The target is a rhodanese-like domain-containing protein from Winogradskyella.

Target sequence: MGLLDILFGKKTNSIETYLDNDAIVLDVRTQKEFDAFHFENVVHIPISELKSRVNEVKQRNKPVIAHCKSGVRSARAVSILKANGIDAINGGGLPAMQNVLQ

Starting nanobody, numbered sequentially along the chain: QVQLQESGGGLVQAGGSLRLTCALSERLSSNFALGWFRQPPGKEREFVASLNLGDGVTHYTDSVKGRFTISRDNAENTLYLQMNSLKTEDTAVYYCAAFERVGPSPYDVREYWGQGTQVTVSS

This is the structural model for those sequences.
Amino acid sequence: MGLLDILFGKKTNSIETYLDNDAIVLDVRTQKEFDAFHFENVVHIPISELKSRVNEVKQRNKPVIAHCKSGVRSARAVSILKANGIDAINGGGLPAMQNVLQ
Amino acid sequence: QVQLQESGGGLVQAGGSLRLTCALSERLSSNFALGWFRQPPGKEREFVASLNLGDGVTHYTDSVKGRFTISRDNAENTLYLQMNSLKTEDTAVYYCAAFERVGPSPYDVREYWGQGTQVTVSS
């Protein structure tokens, strides 16, 4: 049980809830990072391209879990997605996503 | 933006009691949790107690259960830690903190920290 679960009380994992509701996973890392390693069945749009390519995500008409290497770029990705009417949450970095996608 | 200031620390004999106070710069809404943390000499800062402002649920680390009580006075914008049956192991710098939930992800949290107050428990 992590500190945030203690502070906010519930064991409900918002990322798991999104996965249960058929959310897509959006990897916003660079192409080089993605080519070196990536999770299966993810959508890849580097953060630098996301604003111009947001309609590719919107067309899927699904909730989105954005992730990157450490969680910083994915927080920005969520802001861009929400500004375009897309239901999105921050999935954090590679260790966080590995724990929930196993 | 949110500022926290601890007070009420000091020197106390083992078995004694002390009440720590954390003054908050503003009223905090239900999307916050408040906490007390401590840093014993030569050790990393550790969790002591928390209060979720949304549902009022509290949590305590095992070593303080039954001895410490976290509470707040919303009208005064104040968080308390009542510490009873103090032990020398409770010697530490105590910090209050506020955690603002700004989204649904566990990574959508902002942290605000006080500067700490020293508690020294003598045998």

All structures and binding outcomes described here are computed predictions rather than measurements.

## Candidate 1

Problem: The starting nanobody, our first working design, has no reliably predicted binding position. Does it lose or gain affinity with Ala33Ile + Tyr107Leu, in CDR1 and CDR3?

Solution: It loses predicted affinity, so both mutations are dropped. This candidate cannot be placed reliably either, leaving no contacts to explain the loss.

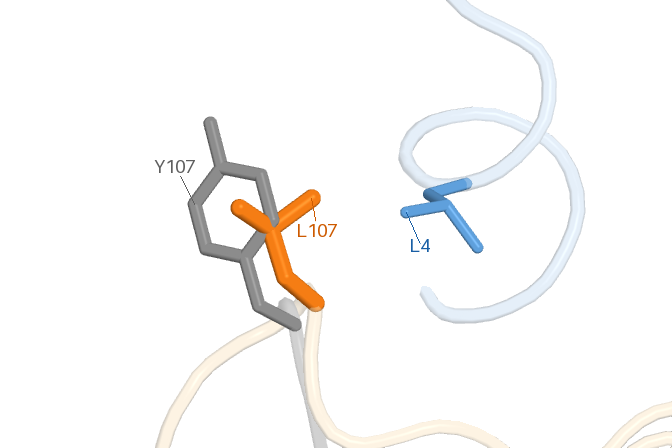
Tyr107Leu near target Leu4, with the old binder laid onto the new pose (old side chain gray, new one orange, target residues blue). These views use one predicted model apiece and draw its polar contacts as dashes; the text goes by what most predictions agree on, which may be fewer bonds.

## Candidate 2

Problem: Binder Ser29, in CDR1, has no established contacts. Does Ser29Thr strengthen the hold on the target?

Solution: No, predicted binding stays roughly where it was, and Ser29 remains. Threonine makes no consistent target contact, so its extra methyl group probably has nothing to rest against.

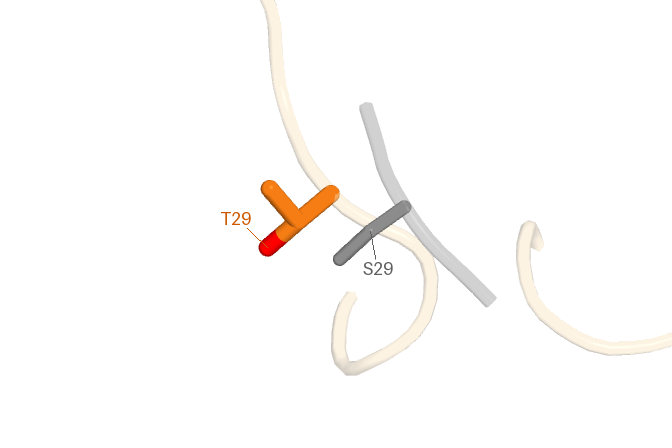
Ser29Thr, with no target residue close enough to draw.

## Candidate 3

Problem: Imagine Asn31Lys + Phe99Trp, at CDR1 and CDR3 positions whose partners are still undefined. How would affinity compare?

Solution: Predicted affinity is comparable, and neither mutation is kept. Trp99 lies against target Leu3, Leu7 and Phe8, while Lys31 grazes target Phe8 and Asp20. An aromatic ring plausibly suits that hydrophobic patch, but the pair brings no net benefit.

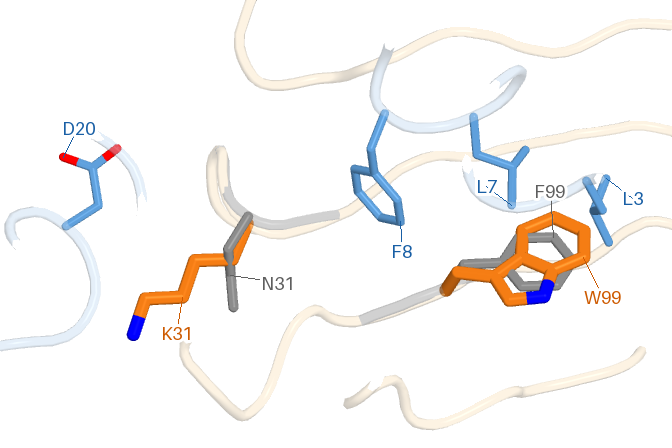
Asn31Lys + Phe99Trp near target Leu3, Leu7, Phe8 and Asp20, with the old binder laid onto the new pose.

## Candidate 4

Problem: Binder Arg101, in CDR3, has no dependable contacts so far. What would you expect from Arg101Leu?

Solution: Expect roughly unchanged binding, so arginine stays. Leu101 meets target Phe8, a reasonable nonpolar pairing that seems insufficient on its own.

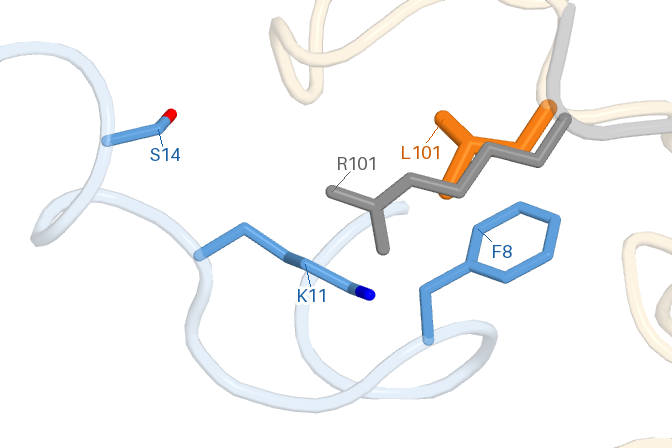
Arg101Leu near target Phe8, Lys11 and Ser14.

## Candidate 5

Problem: Does Ser50Thr + Asn52Asp, at CDR2 positions without known partners, give better affinity than the working design has?

Solution: No, predicted affinity is poorer, and the pair is discarded. It adds a branched side chain and a negative charge, but without a trustworthy pose the cause remains unclear.

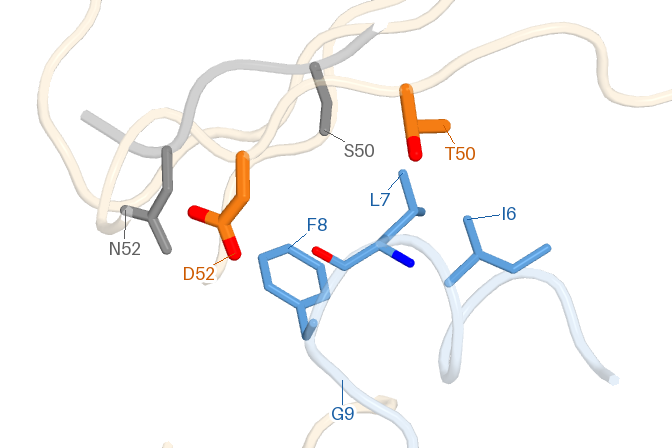
Ser50Thr + Asn52Asp near target Ile6, Leu7, Phe8 and Gly9.

## Candidate 6

Problem: Neither Ser30 in CDR1 nor Pro104 in CDR3 has defined contacts. Does the binder lose or gain affinity with Ser30Met + Pro104Val?

Solution: It gains predicted affinity and becomes the working design. Met30 nestles among target Thr17, Tyr18, Asn21 and Pro63, and its backbone hydrogen-bonds to Asp87. Val104 only brushes target Thr12, Asn13 and Ile15. The long, flexible methionine may supply an anchor, although replacing proline could also help by freeing CDR3.

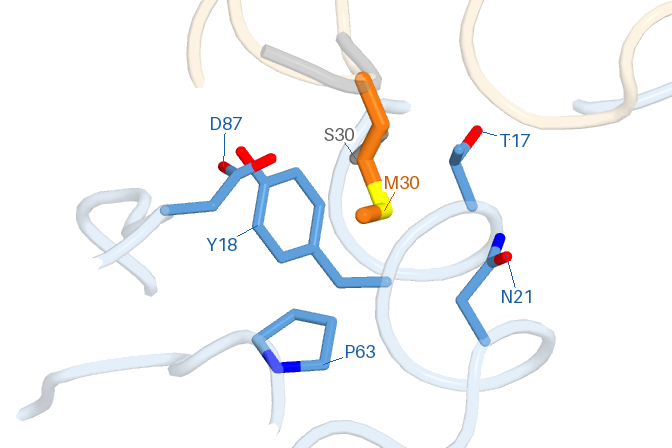
Ser30Met among target Thr17, Tyr18, Asn21, Pro63 and Asp87, with the old binder laid onto the new pose.

## Candidate 7

Problem: Binder Met30 occupies the site around target Tyr18, while His59 in CDR2 touches target Ile6 and hydrogen-bonds to its backbone. Does Met30Ser + His59Tyr strengthen binding?

Solution: No, predicted binding weakens, and the working design stands. Ser30 finds no stable partner, and Tyr59 touches Ile6 without the hydrogen bond. The binder shifts, bringing Val104 against target Tyr18 and Asn21 but breaking hydrogen bonds to Asp87, Asn21 and Lys11. Either mutation could be responsible.

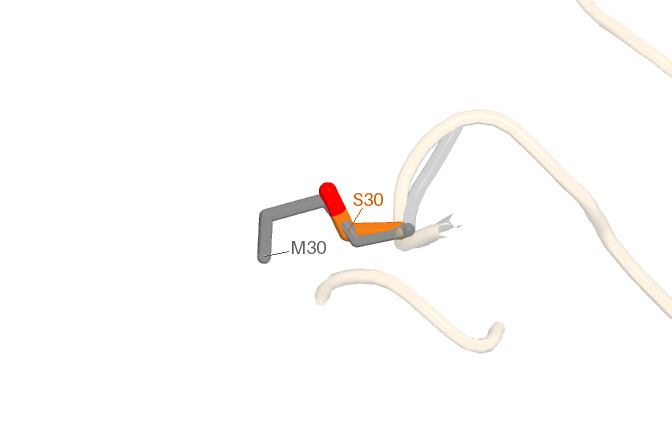
Met30Ser, with the old binder laid onto the new pose and no target residue close enough to draw.

## Candidate 8

Problem: Binder Val104 only skims target Thr12, Asn13 and Ile15. How would a version differing only by Val104Trp compare?

Solution: Its computed affinity is roughly unchanged, so valine stays. The large ring reaches target Asn90, Gly91, Gly92 and Ala96. These added contacts do not explain the lack of a gain.

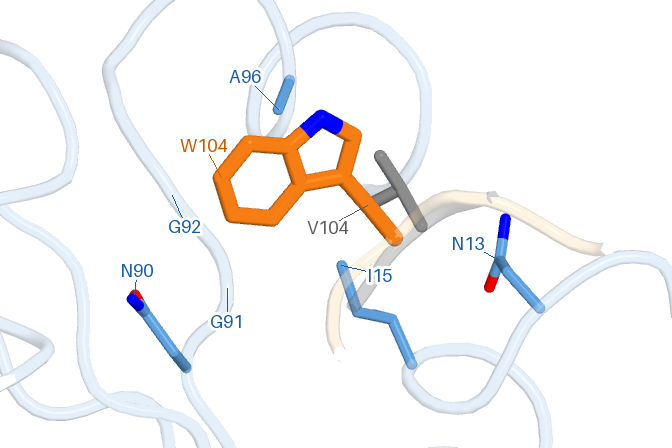
Val104Trp near target Asn13, Ile15, Asn90, Gly91, Gly92 and Ala96.

## Candidate 9

Problem: Gly54 in CDR2 hydrogen-bonds through its backbone to target Asn21, and binder Val104 makes only glancing contact. What would you expect from Gly54Ala + Val104Asp?

Solution: Expect about the same binding, with neither mutation retained. Ala54 loses that bond and grazes target Thr17 and Asn21, while the Asp104 backbone bonds to target Asn13. Binder Asn52 and Arg101 switch hydrogen-bond partners along the target backbone. These exchanges may cancel out.

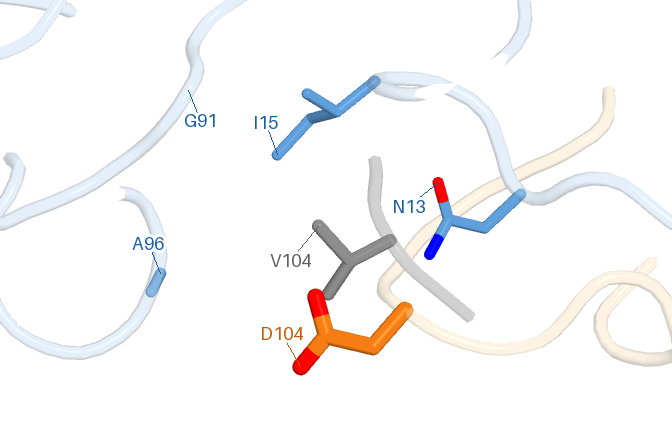
Val104Asp near target Asn13, Ile15, Gly91 and Ala96.

## Candidate 10

Problem: Binder Ser50 lightly touches target Ile6 and Leu7. Binder Arg101 rests on target Phe8 and Asn13, hydrogen-bonds to the Lys11 backbone, and bonds through its own backbone to Ser14. Does Ser50Tyr + Arg101Asp give better affinity?

Solution: No, predicted affinity is far poorer, and the pair is dropped. The binder can no longer be placed reliably. Tyrosine may crowd the target helix, or the short, charged aspartate may sit poorly beside Phe8.

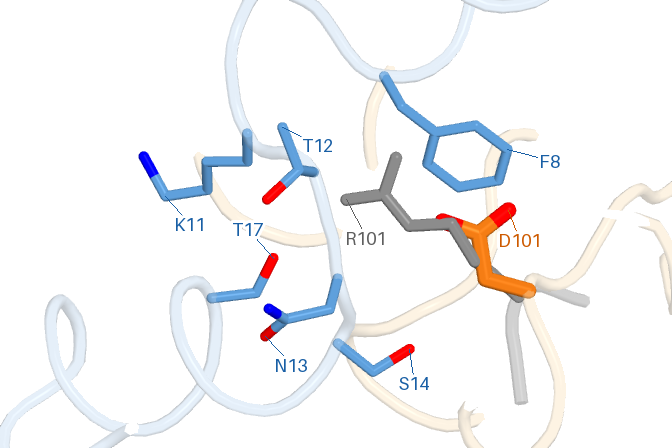
Arg101Asp near target Phe8, Lys11, Thr12, Asn13, Ser14 and Thr17, with the candidate laid onto the earlier pose.

## Candidate 11

Problem: Binder Ser29 now hydrogen-bonds to target Asp87. Does Ser29Thr lose or gain affinity in this setting?

Solution: It gains predicted affinity and joins the working design. Thr29 trades the hydrogen bond for packing against Asp87. Binder Met30 also settles against Asp87, and the Gly103 backbone bonds to target Ser14. This mutation was neutral in the starting nanobody, so the extra methyl group probably helps only once CDR1 is seated.

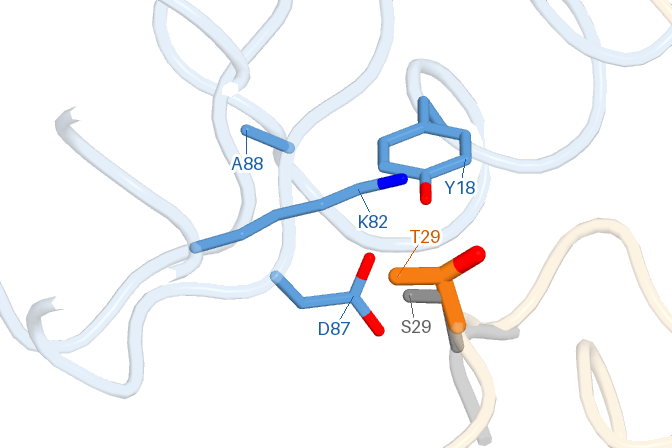
Ser29Thr near target Tyr18, Lys82, Asp87 and Ala88.

## Candidate 12

Problem: Binder Phe99 lies against target Leu7 and Phe8. Binder Arg101 contacts target Phe8, Asn13 and Ser14 and hydrogen-bonds to the Lys11 backbone. Does Phe99Met + Arg101Leu strengthen the hold?

Solution: No, modelled binding gets weaker, and the pair is set aside. Met99 keeps the same partners, while Leu101 touches target Phe8, Lys11, Thr12 and Asn13 without arginine's hydrogen bond. Binder Tyr107 gains a backbone bond to target Thr12. Since Arg101Leu alone was neutral earlier, losing the aromatic ring is a plausible cause, though that comparison involves a different background.

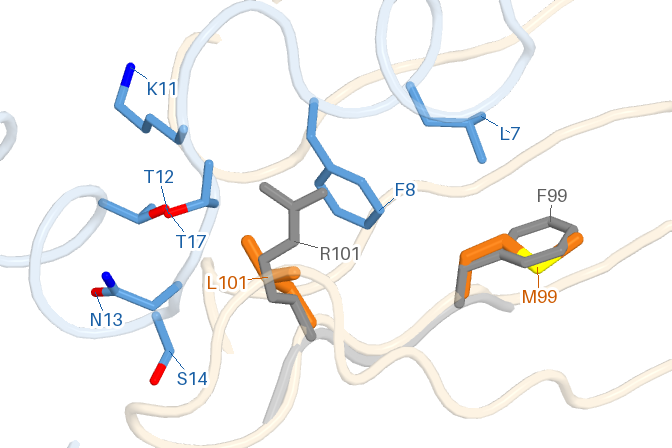
Phe99Met + Arg101Leu near target Leu7, Phe8, Lys11, Thr12, Asn13 and Ser14.

## Candidate 13

Problem: Binder Asn31 sits against target Tyr18 and Ile89, and Val102 in CDR3 just reaches target Ser14. Imagine Asn31Trp + Val102Thr: how would affinity compare?

Solution: Predicted affinity is much lower, so neither is kept. Trp31 contacts target Tyr18 and Pro63, and Thr102 has no lasting partner. As the pose shifts, binder Thr29 leaves Asp87, and Met30 loses its Tyr18 packing and Asp87 hydrogen bond. The bulky tryptophan may compete for methionine's site, though its effect is not isolated.

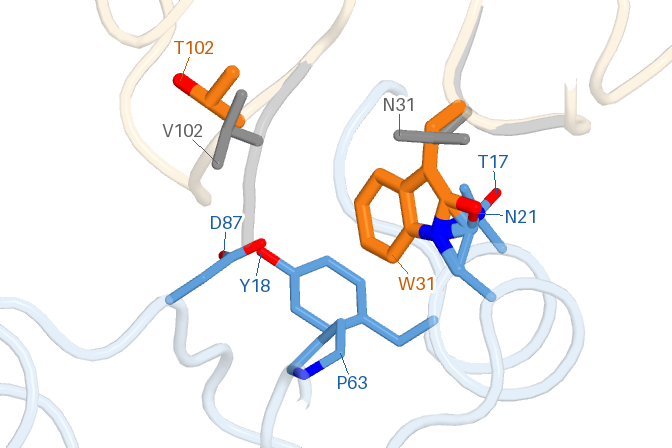
Asn31Trp + Val102Thr with target Thr17, Tyr18, Asn21, Pro63 and Asp87, the old binder laid onto the new pose.

## Candidate 14

Problem: Binder Arg101 contacts target Phe8, Asn13, Ser14 and the Lys11 backbone, while its neighbour Val102 grazes Ser14. What would you expect from Arg101Leu + Val102Ser?

Solution: Expect stronger binding, and both mutations enter the working design. Leu101 lies along target Phe8, Thr12, Asn13 and Ser14. The backbones of Leu101 and Ser102 hydrogen-bond to Ser14, with Ser102 taking over a backbone pairing from binder Gly103. Binder Tyr107 pairs with the target Thr12 backbone. Together, the smaller side chains probably let CDR3 fit this target loop more closely.

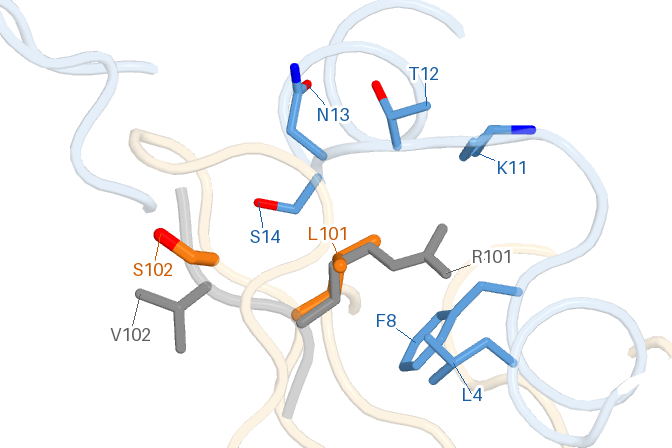
Arg101Leu + Val102Ser near target Leu4, Phe8, Lys11, Thr12, Asn13 and Ser14.

## Candidate 15

Problem: Binder Tyr107 leans on target Thr12, and their backbones share a hydrogen bond. Does Tyr107Ser give better affinity?

Solution: No, predicted affinity is about equal, and tyrosine stays. Ser107 preserves the backbone bond, while binder Asn31 and Pro106 pick up contacts with target Ser14 and Asn13, respectively. The backbone seems to matter more here than the ring.

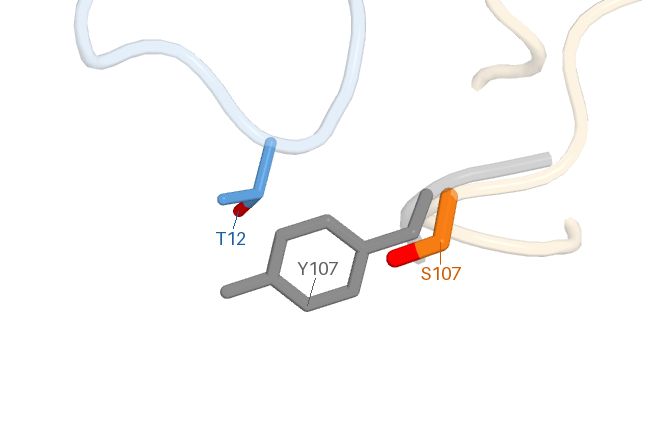
Tyr107Ser beside target Thr12.

## Candidate 16

Problem: Ala33 in CDR1 rests against target Leu7 and Phe8. Does the binder lose or gain affinity with Ala33Val?

Solution: It loses a great deal of predicted affinity, so alanine stays. Val33 touches the same residues, and binder Phe47 even gains contact with target Leu3, so the contacts do not explain the loss. Perhaps the space is too tight for branching, which would also fit the poorer candidate containing Ala33Ile.

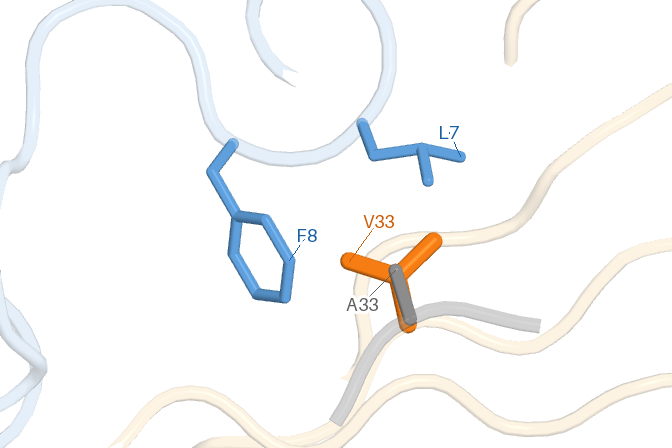
Ala33Val beside target Leu7 and Phe8.

## Candidate 17

Problem: Binder Met30 contacts target Thr17, Tyr18, Asn21, Pro63 and Asp87, with a backbone hydrogen bond to Asp87. Does Met30Ser alone strengthen binding?

Solution: No, predicted binding becomes far weaker, and methionine is retained. The binder adopts a different pose, in which Ser30 merely brushes target Ser70 and Val72. This single mutation supports the idea that methionine anchors CDR1 in a site serine is too small and polar to fill.

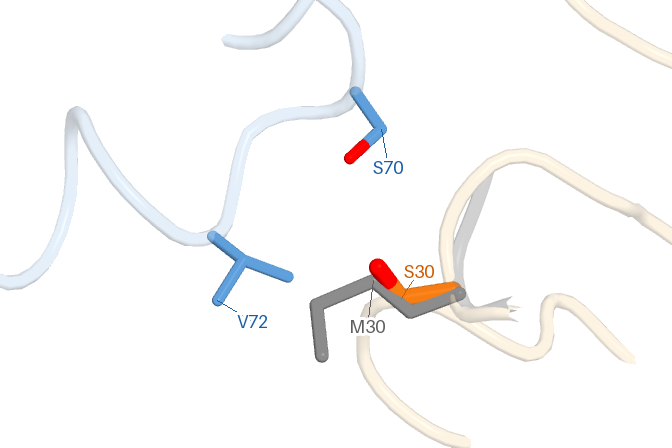
Met30Ser near target Ser70 and Val72, with the old binder laid onto the new pose.

## Candidate 18

Problem: In CDR3, Pro106 skims target Thr12, and Val109 touches target Leu4 and Phe8. How would a version carrying Pro106Thr + Val109Phe compare?

Solution: Its predicted affinity is comparable, and the working design is unchanged. Thr106 sits more fully against Thr12, and binder Tyr107 reaches Leu4. Phe109 keeps Leu4 but loses Phe8, so gains and losses may balance.

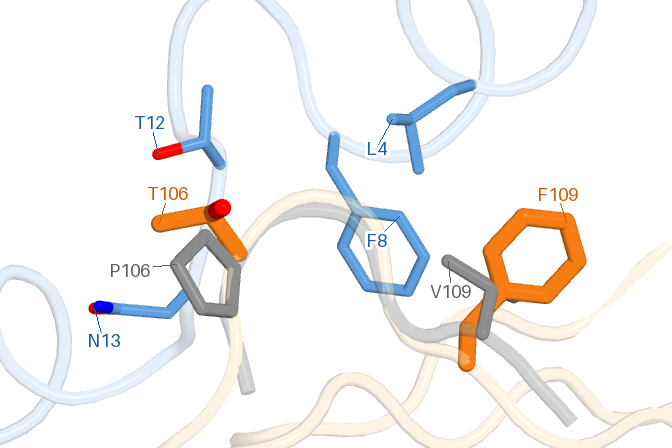
Pro106Thr + Val109Phe near target Leu4, Phe8, Thr12 and Asn13.

## The final design

The best design combines Ser29Thr + Ser30Met + Arg101Leu + Val102Ser + Pro104Val. It is predicted to bind far better than the starting nanobody, with a confidently modelled interface.

Final sequence: QVQLQESGGGLVQAGGSLRLTCALSERLTMNFALGWFRQPPGKEREFVASLNLGDGVTHYTDSVKGRFTISRDNAENTLYLQMNSLKTEDTAVYYCAAFELSGVSPYDVREYWGQGTQVTVSS

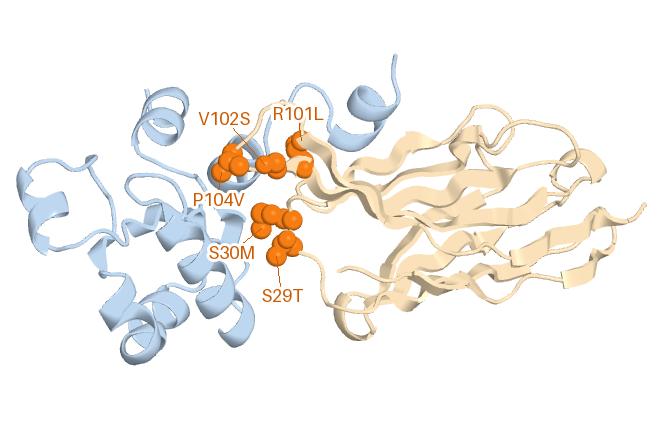
The final complex, with the target pale blue, the binder pale orange and side chains that differ from the start as orange spheres.

## What does this target want from a binder?

In CDR1, the predictions favor a long, nonpolar methionine at binder position 30, lodged among target Thr17, Tyr18, Asn21 and Pro63. With that anchor seated, threonine at 29 suits target Asp87.

The target's hydrophobic helix, especially Leu7 and Phe8, is best met by a small alanine at binder position 33 and probably an aromatic ring at 99. Binder Val109 and framework residues Phe37 and Phe47 cover more of this helix.

The target loop around Thr12 and the adjoining Ser14 offer hydrogen bonds to the CDR3 backbone, a fit favored by leucine at 101 together with serine at 102. Binder position 104 accepts varied side chains, and 106, 107 and 109 tolerate the changes tried once the pose is established.

The predictions argue most directly against serine at 30 and valine at 33. Bulky aromatics at 31 or 50 and aspartate at 101 also look risky, although each appears only alongside another mutation.